# Mutating a helical minibinder against an EF hand protein from Histomonas meleagridis

The binder covers a largely hydrophobic surface of its target, an EF hand family protein from Histomonas meleagridis. Helices and loops line this surface with phenylalanine, leucine, isoleucine and methionine, interspersed with charged side chains and exposed backbone. The binder has 71 residues in two helices, the first of which makes most of the contacts. All structures and effects described here are predictions from a structural model, plausible but untested by experiment.

Target sequence: MGVQGSKIALKLKRDKLTHKTISELESSTHFSADEIKLLYSRFKDLVKVHKRKPGIKIHDFQDVFGISSLQLAEYIFSAFDANGDGIIDFKEFVHGFSSLCDRASQEERLKLAFHLFDLDKDGIVKISELQEIMLLIAKEKLTYLPDDQIEVLVTSACQKFDPDKTGSIDFKQFESHVSEYTFMTNFAGVDLKAYFANVNKN

Starting binder: DKAFKILARLAKFELVEPVLNFLKKEFDERYKNGESPSEETRKEFEEQYRKLQEEYEELKRELEEAIKKLQ

The two are predicted to dock like this:
Amino acid sequence: MGVQGSKIALKLKRDKLTHKTISELESSTHFSADEIKLLYSRFKDLVKVHKRKPGIKIHDFQDVFGISSLQLAEYIFSAFDANGDGIIDFKEFVHGFSSLCDRASQEERLKLAFHLFDLDKDGIVKISELQEIMLLIAKEKLTYLPDDQIEVLVTSACQKFDPDKTGSIDFKQFESHVSEYTFMTNFAGVDLKAYFANVNKN
Amino acid sequence: DKAFKILARLAKFELVEPVLNFLKKEFDERYKNGESPSEETRKEFEEQYRKLQEEYEELKRELEEAIKKLQ
Repeated sequence: MGVQGSKIALKLKRDKLTHKTISELESSTHFSADEIKLLYSRFKDLVKVHKRKPGIKIHDFQDVFGISSLQLAEYIFSAFDANGDGIIDFKEFVHGFSSLCDRASQEERLKLAFHLFDLDKDGIVKISELQEIMLLIAKEKLTYLPDDQIEVLVTSACQKFDPDKTGSIDFKQFESHVSEYTFMTNFAGVDLKAYFANVNKN
Repeated sequence: DKAFKILARLAKFELVEPVLNFLKKEFDERYKNGESPSEETRKEFEEQYRKLQEEYEELKRELEEAIKKLQ
């Protein structure tokens, strides 16, 4: 019986990207097969084997994405970790980048952003969680503002999301409030076409 | 590698961008309604958002430089 355990461990160390997985990702993301293969090479550089699954763990994710707060890193990690198993596998990795690249629609980007707040993936966000996460984002990115001004701003913003005080919102409510403003429209998505075009020539 | 880490940091910006946009909208509405602090505080807020844009653009330039080194 120990021989089966050894064979499984050896297979996990030698796992390769299958044609089936490439075909599935090509049909469900904005990436070509060649781009998926290049992403797999980068994924392998980041991954550690855990519970017979290769994947990115929270601390490696935090380091790679340059996130100061572990608490914010956990929320961002959860947005990628669709099945909630604590490891970002290759499919989740590719889907996350597909939703954030310049080929993605605004709706795709907002759905991933909504997942920051929807930890249990039930399509409903508690206002208390929204406030906590907005505060973490604001404190990490609006560093020139005093904390008390940030707290007032976030509290005011959260009241706009839930004017009827039901205590929760869904995606359509989230989308309607964040789509109204175009200040940062120059953030047009990560430009992966240029990145892949140069790497693919090699 | 360095290029991929920069790419990941750009992706983080895109993920949090909707929240930052909404906070900007809320600040502007509070100022218009007389609920914001002084004009000095408003200028600091505007400068913060300008610096966020600069940070994003610098990451893009760093990515381009890192890609050229792969040649």

Each mutant is made from the parent sequence, meaning the best design so far, and is compared with it.

1. Leucine 23 is mutated to glutamine. In the binder's first helix, this leucine rests against target Met134, Leu153 and Val154. Predicted binding is much weaker, and the parent sequence is kept. The binder adopts a different pose, with Gln23 hydrogen bonding to the backbone of target Asp191 and touching Leu192 and Tyr195. A polar amide probably suits the original hydrophobic patch poorly, since it would shed water without finding a partner.

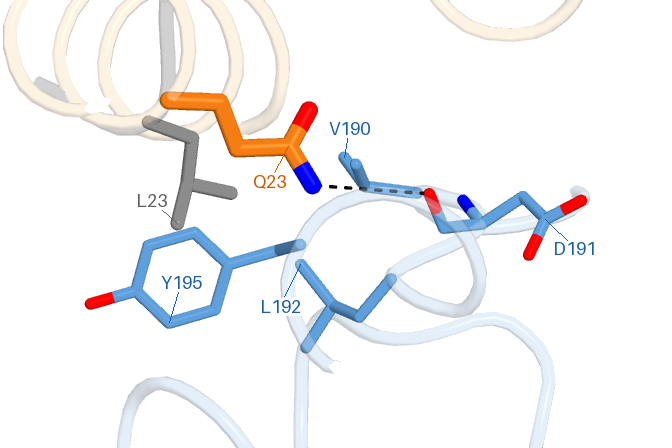
Leucine 23 to glutamine in superimposed binders, with the old side chain gray, the new one orange, and target Val190, Asp191, Leu192 and Tyr195 blue. Each close-up shows one of several predicted models, with close polar atoms joined by dashes; the text follows the consensus of the predictions, so the two can differ.

2. Arginine 9, which lies against target Phe65 and Gly66 from the first helix, is changed to leucine. The result is a large predicted loss, and the mutation is dropped. The model can no longer place the binder reliably. A long side chain with a polar tip may suit this spot beside a target loop better than a branched hydrocarbon.

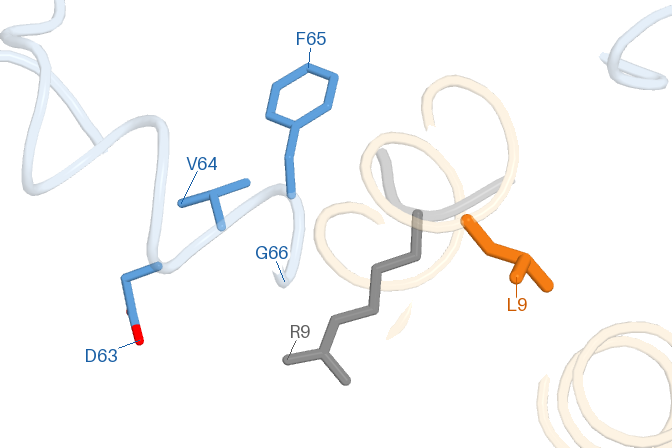
Arginine 9 to leucine, overlaid near target Asp63, Val64, Phe65 and Gly66.

3. This mutant combines glutamate 26 to asparagine, aspartate 28 to leucine and lysine 51 to asparagine. In the first helix, Glu26 forms a salt bridge with target Lys160 and a hydrogen bond with Ser156, while Asp28 hydrogen bonds to target Tyr181. In the second, Lys51 leans on target Tyr144. Predicted binding is greatly reduced, so the parent sequence stands. No dependable pose emerges. Losing the polar pairings is a plausible cause, though no single mutation can be blamed.

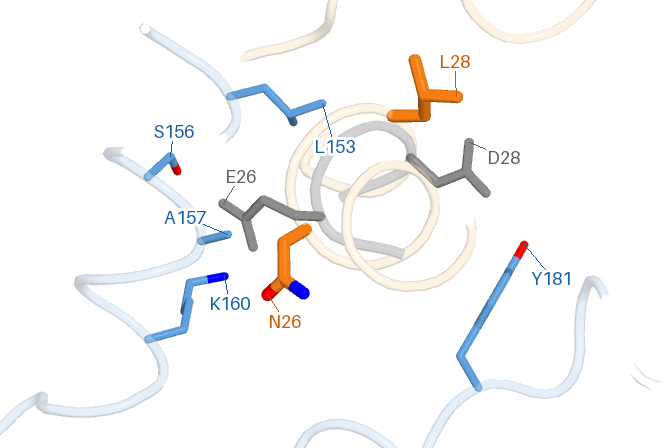
Glutamate 26 to asparagine and aspartate 28 to leucine, overlaid near target Ser156, Lys160 and Tyr181.

4. The first helix receives arginine 9 to lysine, leucine 10 to valine and proline 18 to isoleucine. Arg9 meets target Phe65 and Gly66, Leu10 grazes target Val190, and Pro18 sits against target Leu110 and Val178. A large predicted loss follows, and none is retained. The binder's placement becomes uncertain. Replacing proline could alter both the shape of the helix and its fit, but that effect cannot be separated from the others.

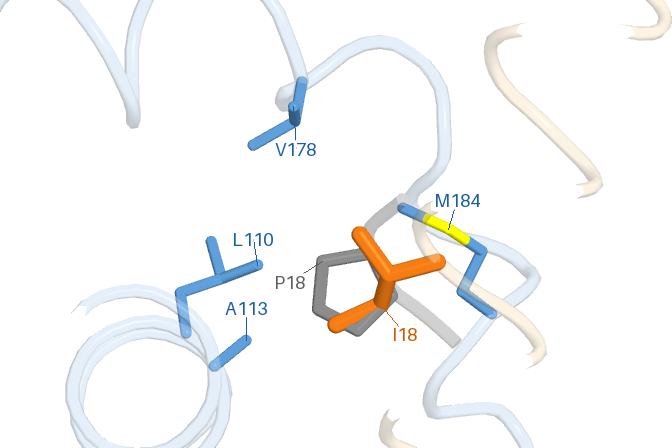
Proline 18 to isoleucine, with target Leu110, Ala113, Val178 and Met184.

5. Lysine 5 to isoleucine and alanine 8 to leucine, in the first helix, accompany glutamine 48 to glutamate in the second. Lys5 pairs with target Asp63, Ala8 fits against target Val64 and Phe65, and Gln48 hydrogen bonds to the target backbone at Lys141, Thr143 and Tyr144. Predicted binding is weaker, and the set is discarded. The binder shifts, bringing Ile5 to target Val178 and Tyr181, Leu8 to target Phe117 and Met134, and Glu48 near the likewise negative target Asp191. The added hydrophobic side chains may favor this other arrangement.

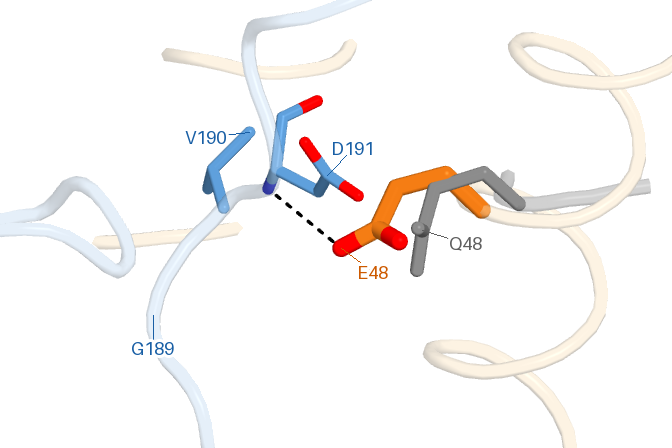
Glutamine 48 to glutamate in superimposed binders, with target Gly189, Val190 and Asp191.

6. The mutations are phenylalanine 4 to methionine, lysine 5 to glutamate and leucine 23 to arginine. Phe4 nestles among target Arg42, Leu46, Val64, Phe93 and Phe97, Lys5 pairs with target Asp63, and Leu23 covers the patch around target Met134. Predicted binding is far weaker, leaving the parent sequence in place. The model finds no convincing pose. Each change could contribute, as the mutant removes an aromatic ring, reverses a paired charge and brings a charge to a hydrophobic site.

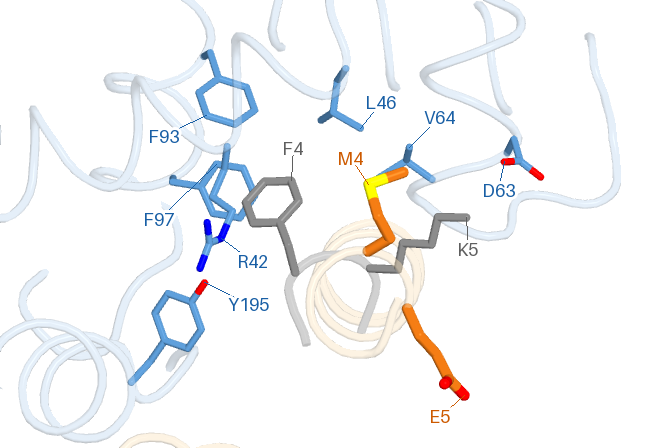
Phenylalanine 4 to methionine and lysine 5 to glutamate, overlaid near target Arg42, Asp63, Phe93 and Phe97.

7. Leucine 20 is mutated to valine. From the first helix, the leucine reaches target Ile137, Lys141 and Leu142. Predicted binding is reduced, so leucine stays. Val20 reaches only Lys141, and although some contacts form elsewhere, binder Glu14, Pro18 and Lys24 lose partners. Valine is probably too short here, and its branching close to the backbone is less favorable in a helix.

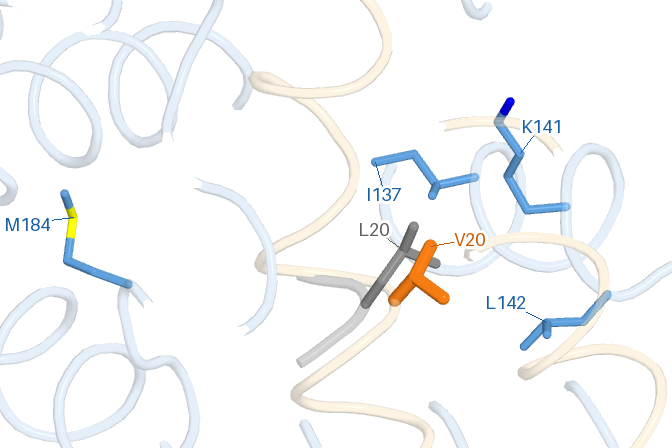
Leucine 20 to valine, with target Ile137, Lys141, Leu142 and Met184.

8. Leucine 20, with the same contacts to target Ile137, Lys141 and Leu142, is now changed to asparagine. The predicted loss is large, and leucine is again kept. No pose can be assigned with confidence. Taken with the valine mutant, this suggests that shortening the side chain is costly and making it polar is more so.

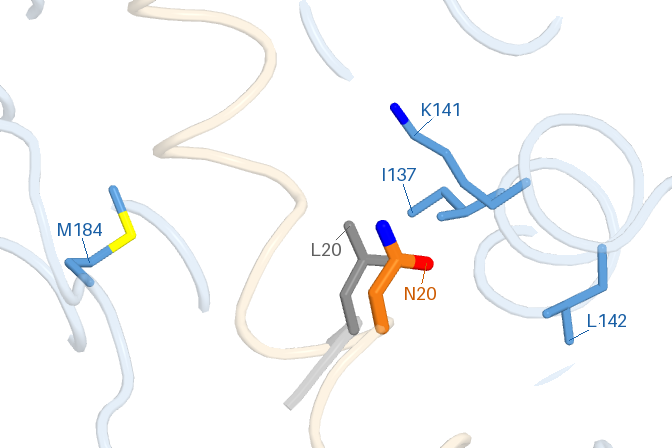
Leucine 20 to asparagine, with target Ile137, Lys141, Leu142 and Met184.

9. In the second helix, phenylalanine 45 to tryptophan enlarges a ring that touches target Leu145 and Leu153. Predicted binding is essentially unchanged, and the parent sequence is retained. Trp45 keeps those neighbors and adds target Leu142. The site appears to have room for a larger ring without rewarding it.

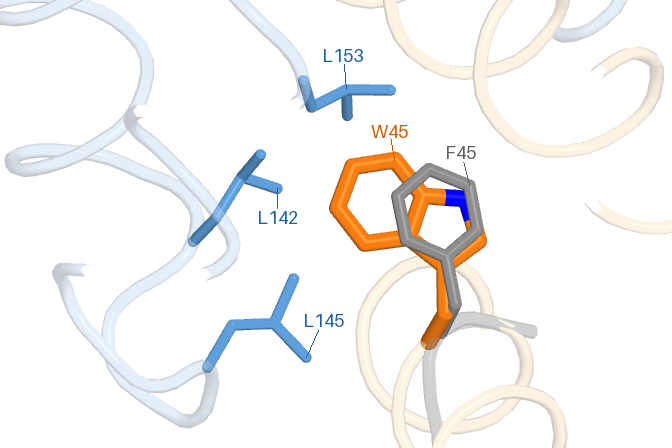
Phenylalanine 45 to tryptophan, with target Leu142, Leu145 and Leu153.

10. Tyrosine 49, one turn further along the second helix, is mutated to valine. Its ring contacts target Leu142, Phe183 and Met184. Predicted binding is stronger, and this mutant becomes the parent sequence. Val49 touches only Phe183, but binder Phe45 now reaches target Leu142 and binder Glu47 meets target Tyr144. The smaller residue may let the helix settle against this target loop.

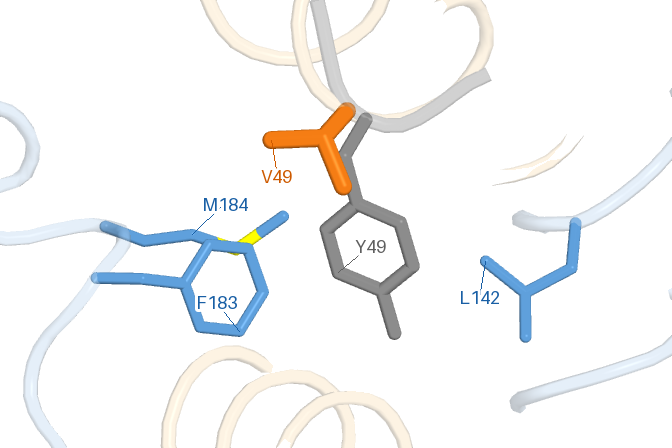
Tyrosine 49 to valine, with target Leu142, Phe183 and Met184.

11. Arginine 9 to glutamine is combined with valine 16 to lysine and tyrosine 56 to leucine. In the current parent sequence, Arg9 also hydrogen bonds to the backbone of target Asp63. Val16, in the first helix, touches target Ile137, and Tyr56, in the second, contacts target Phe187 and the Gly189 backbone. Predicted binding is sharply reduced, and the mutant is set aside. In an altered pose, Lys16 lies by target Val190, while Gln9 and Leu56 have no lasting contacts. A charge facing Ile137 is one possible cause among several.

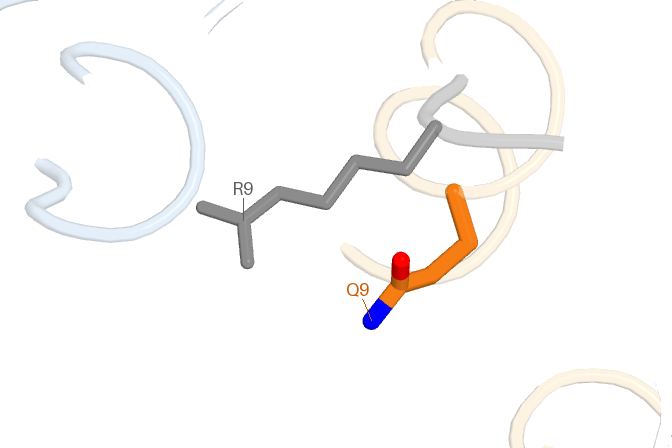
Arginine 9 to glutamine, with the binders superimposed.

12. This mutant carries phenylalanine 4 to serine, phenylalanine 13 to valine and isoleucine 67 to valine. Phe4 occupies the pocket at target Phe93 and Phe97, and Phe13, also in the first helix, meets target Phe187. Ile67, late in the second helix, touches target Ala194, Tyr195 and Asn198. There is a large predicted loss, so the parent sequence remains. The binder has no well-defined position, probably reflecting lost hydrophobic bulk at one or more of these sites.

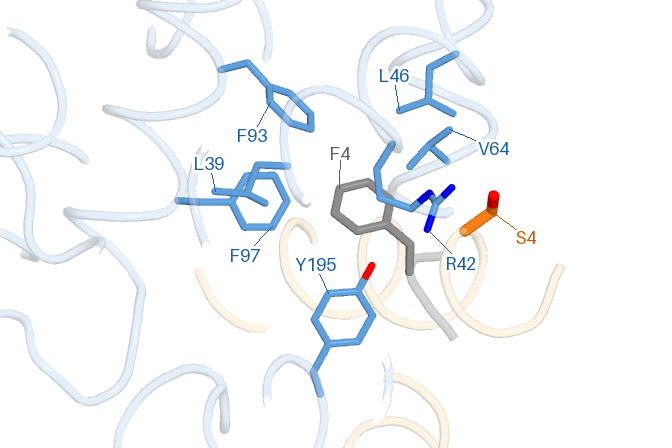
Phenylalanine 4 to serine, overlaid near target Arg42, Leu46, Phe93, Phe97 and Tyr195.

13. Glutamine 48 to glutamate is now made alone. The glutamine hydrogen bonds to the backbone of target Lys141, Thr143 and Tyr144. Predicted binding is much weaker, and glutamine is kept. Glu48 still bonds to Thr143 and Tyr144 but not to Lys141, and binder Lys12 loses its bond to the backbone of target Phe65. The likely reason is that glutamate, though similar in shape, cannot donate a hydrogen bond to a backbone carbonyl.

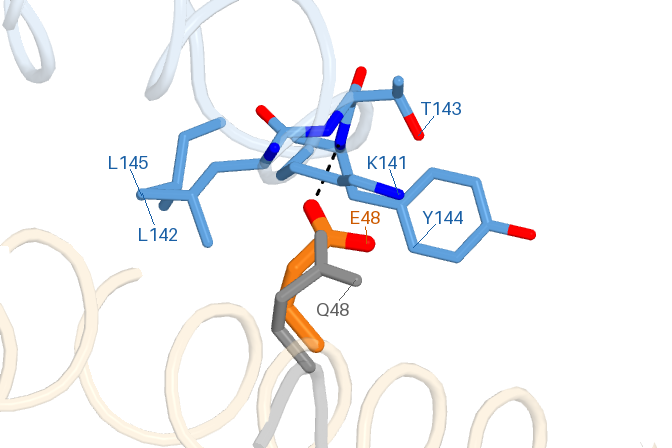
Glutamine 48 to glutamate, with target Lys141 through Leu145.

14. Phenylalanine 22 to isoleucine comes with serine 36 to glutamate and glutamate 44 to threonine. Phe22, in the first helix, contacts target Ala157, Phe161, His177 and Val178. Ser36, in the connecting loop, has no steady partner, and Glu44, in the second helix, brushes target Tyr144 and Leu145. The combination gives a predicted gain and becomes the parent sequence. Ile22 fits among target Phe161, Phe174 and Val178, Thr44 rests on target Tyr144, and Glu36 stays free. Nearby packing shifts, with binder Pro18 and Leu23 gaining target Ala113 and Ala138, respectively, and binder Leu20 leaving target Ile137 and Leu142. The first helix may seat better, but the credit cannot be assigned to one mutation.

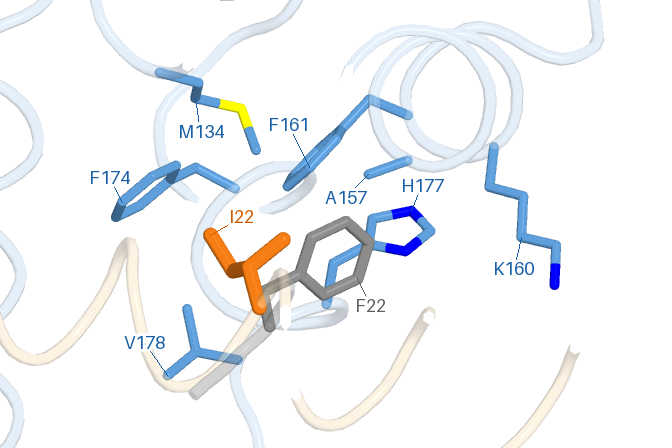
Phenylalanine 22 to isoleucine, with target Ala157, Phe161, Phe174, His177 and Val178.

15. Glutamine 71, the binder's C-terminal residue, is changed to asparagine. It only skims target Asn198. Predicted binding stays about level, and the mutation is not adopted. Asn71 lightly touches target Asn198 and Asn202, suggesting that this end contributes little with either amide.

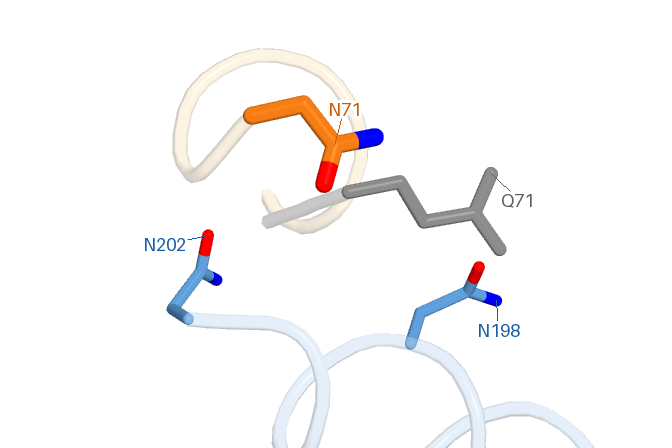
Glutamine 71 to asparagine, with target Asn198 and Asn202.

16. Leucine 10 to histidine, glutamate 26 to methionine and glutamine 53 to arginine are made together. Leu10 has no stable contact, Glu26 bonds to target Ser156 and Lys160, and Gln53, in the second helix, grazes target Phe183. The outcome is a large predicted loss, and the parent sequence is kept. Met26 still touches Ser156 and Lys160 but forms neither the hydrogen bond nor the salt bridge, while His10 and Arg53 hardly engage the target. As in mutant 3, the missing carboxylate is a likely cause, although neither mutant isolates it.

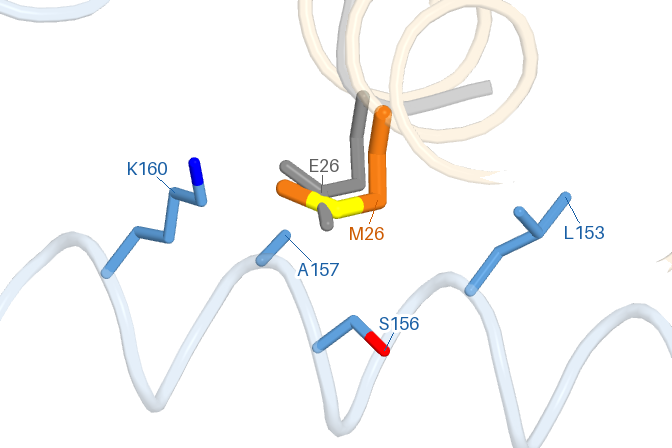
Glutamate 26 to methionine, with target Leu153, Ser156, Ala157 and Lys160.

17. Glutamate 29 to glutamine neutralizes a first-helix residue that also forms a salt bridge with target Lys160. Predicted binding is little changed, so glutamate remains. Gln29 makes only glancing contact with the lysine. This bridge seems dispensable, perhaps because binder Glu26 still pairs with the same charge.

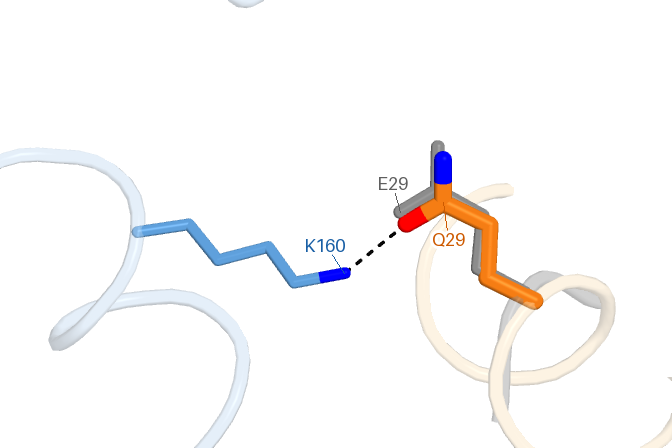
Glutamate 29 to glutamine, with target Lys160.

18. Alanine 3, which touches target Tyr195 at the start of the first helix, is mutated to leucine. There is no clear predicted gain or loss, and alanine is retained. Leu3 lies on the same tyrosine, while binder Ile67 loses contact with it and binder Arg9 gains hydrogen bonds to the target backbone. These changes may roughly cancel.

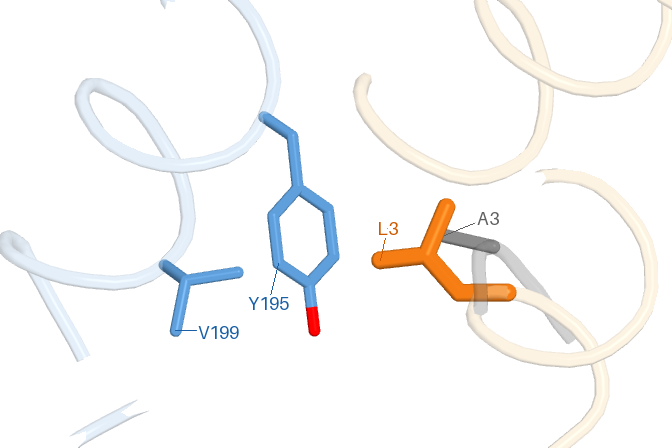
Alanine 3 to leucine, with target Tyr195 and Val199.

The best design is mutant 14, which carries tyrosine 49 to valine together with phenylalanine 22 to isoleucine, serine 36 to glutamate and glutamate 44 to threonine. Its predicted binding is much stronger than that of the starting binder, and its interface is modelled with confidence.

Final binder: DKAFKILARLAKFELVEPVLNILKKEFDERYKNGEEPSEETRKTFEEQVRKLQEEYEELKRELEEAIKKLQ

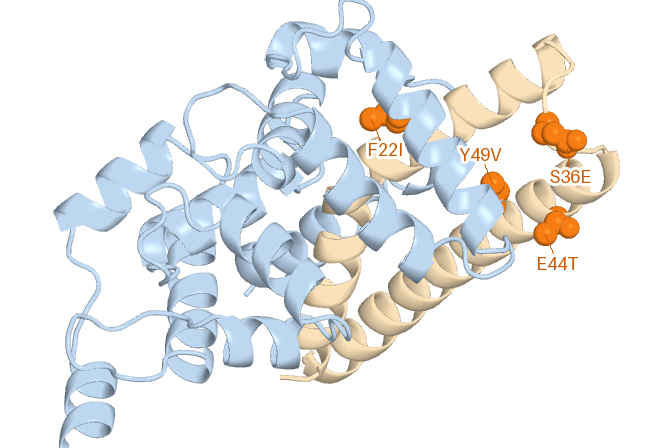
The final complex, with the target pale blue, the binder pale orange and the side chains that differ from the start as orange spheres.

Against this target, the predictions favor a first helix with a continuous hydrophobic face. Single mutations support leucine at binder positions 20 and 23, the latter against target Met134, Leu153 and Val154. Combined mutations suggest, less firmly, keeping phenylalanine at 4 and 13, alanine at 8, valine at 16 and proline at 18. More bulk is not always favored: valine is preferred to tyrosine at 49, isoleucine at 22 belongs to an improved combination, and enlarging residue 3 or 45 brings no clear predicted gain.

Among polar binder residues, the predictions favor Arg9 beside target Phe65 and Gly66, Gln48 as a hydrogen bond donor to the target backbone, and probably Glu26 facing target Ser156 and Lys160. Binder positions 29 and 71 tolerate conservative changes. The models argue against polar side chains on the hydrophobic face, a shorter residue at 20, leucine at 9 and a negative charge at 48.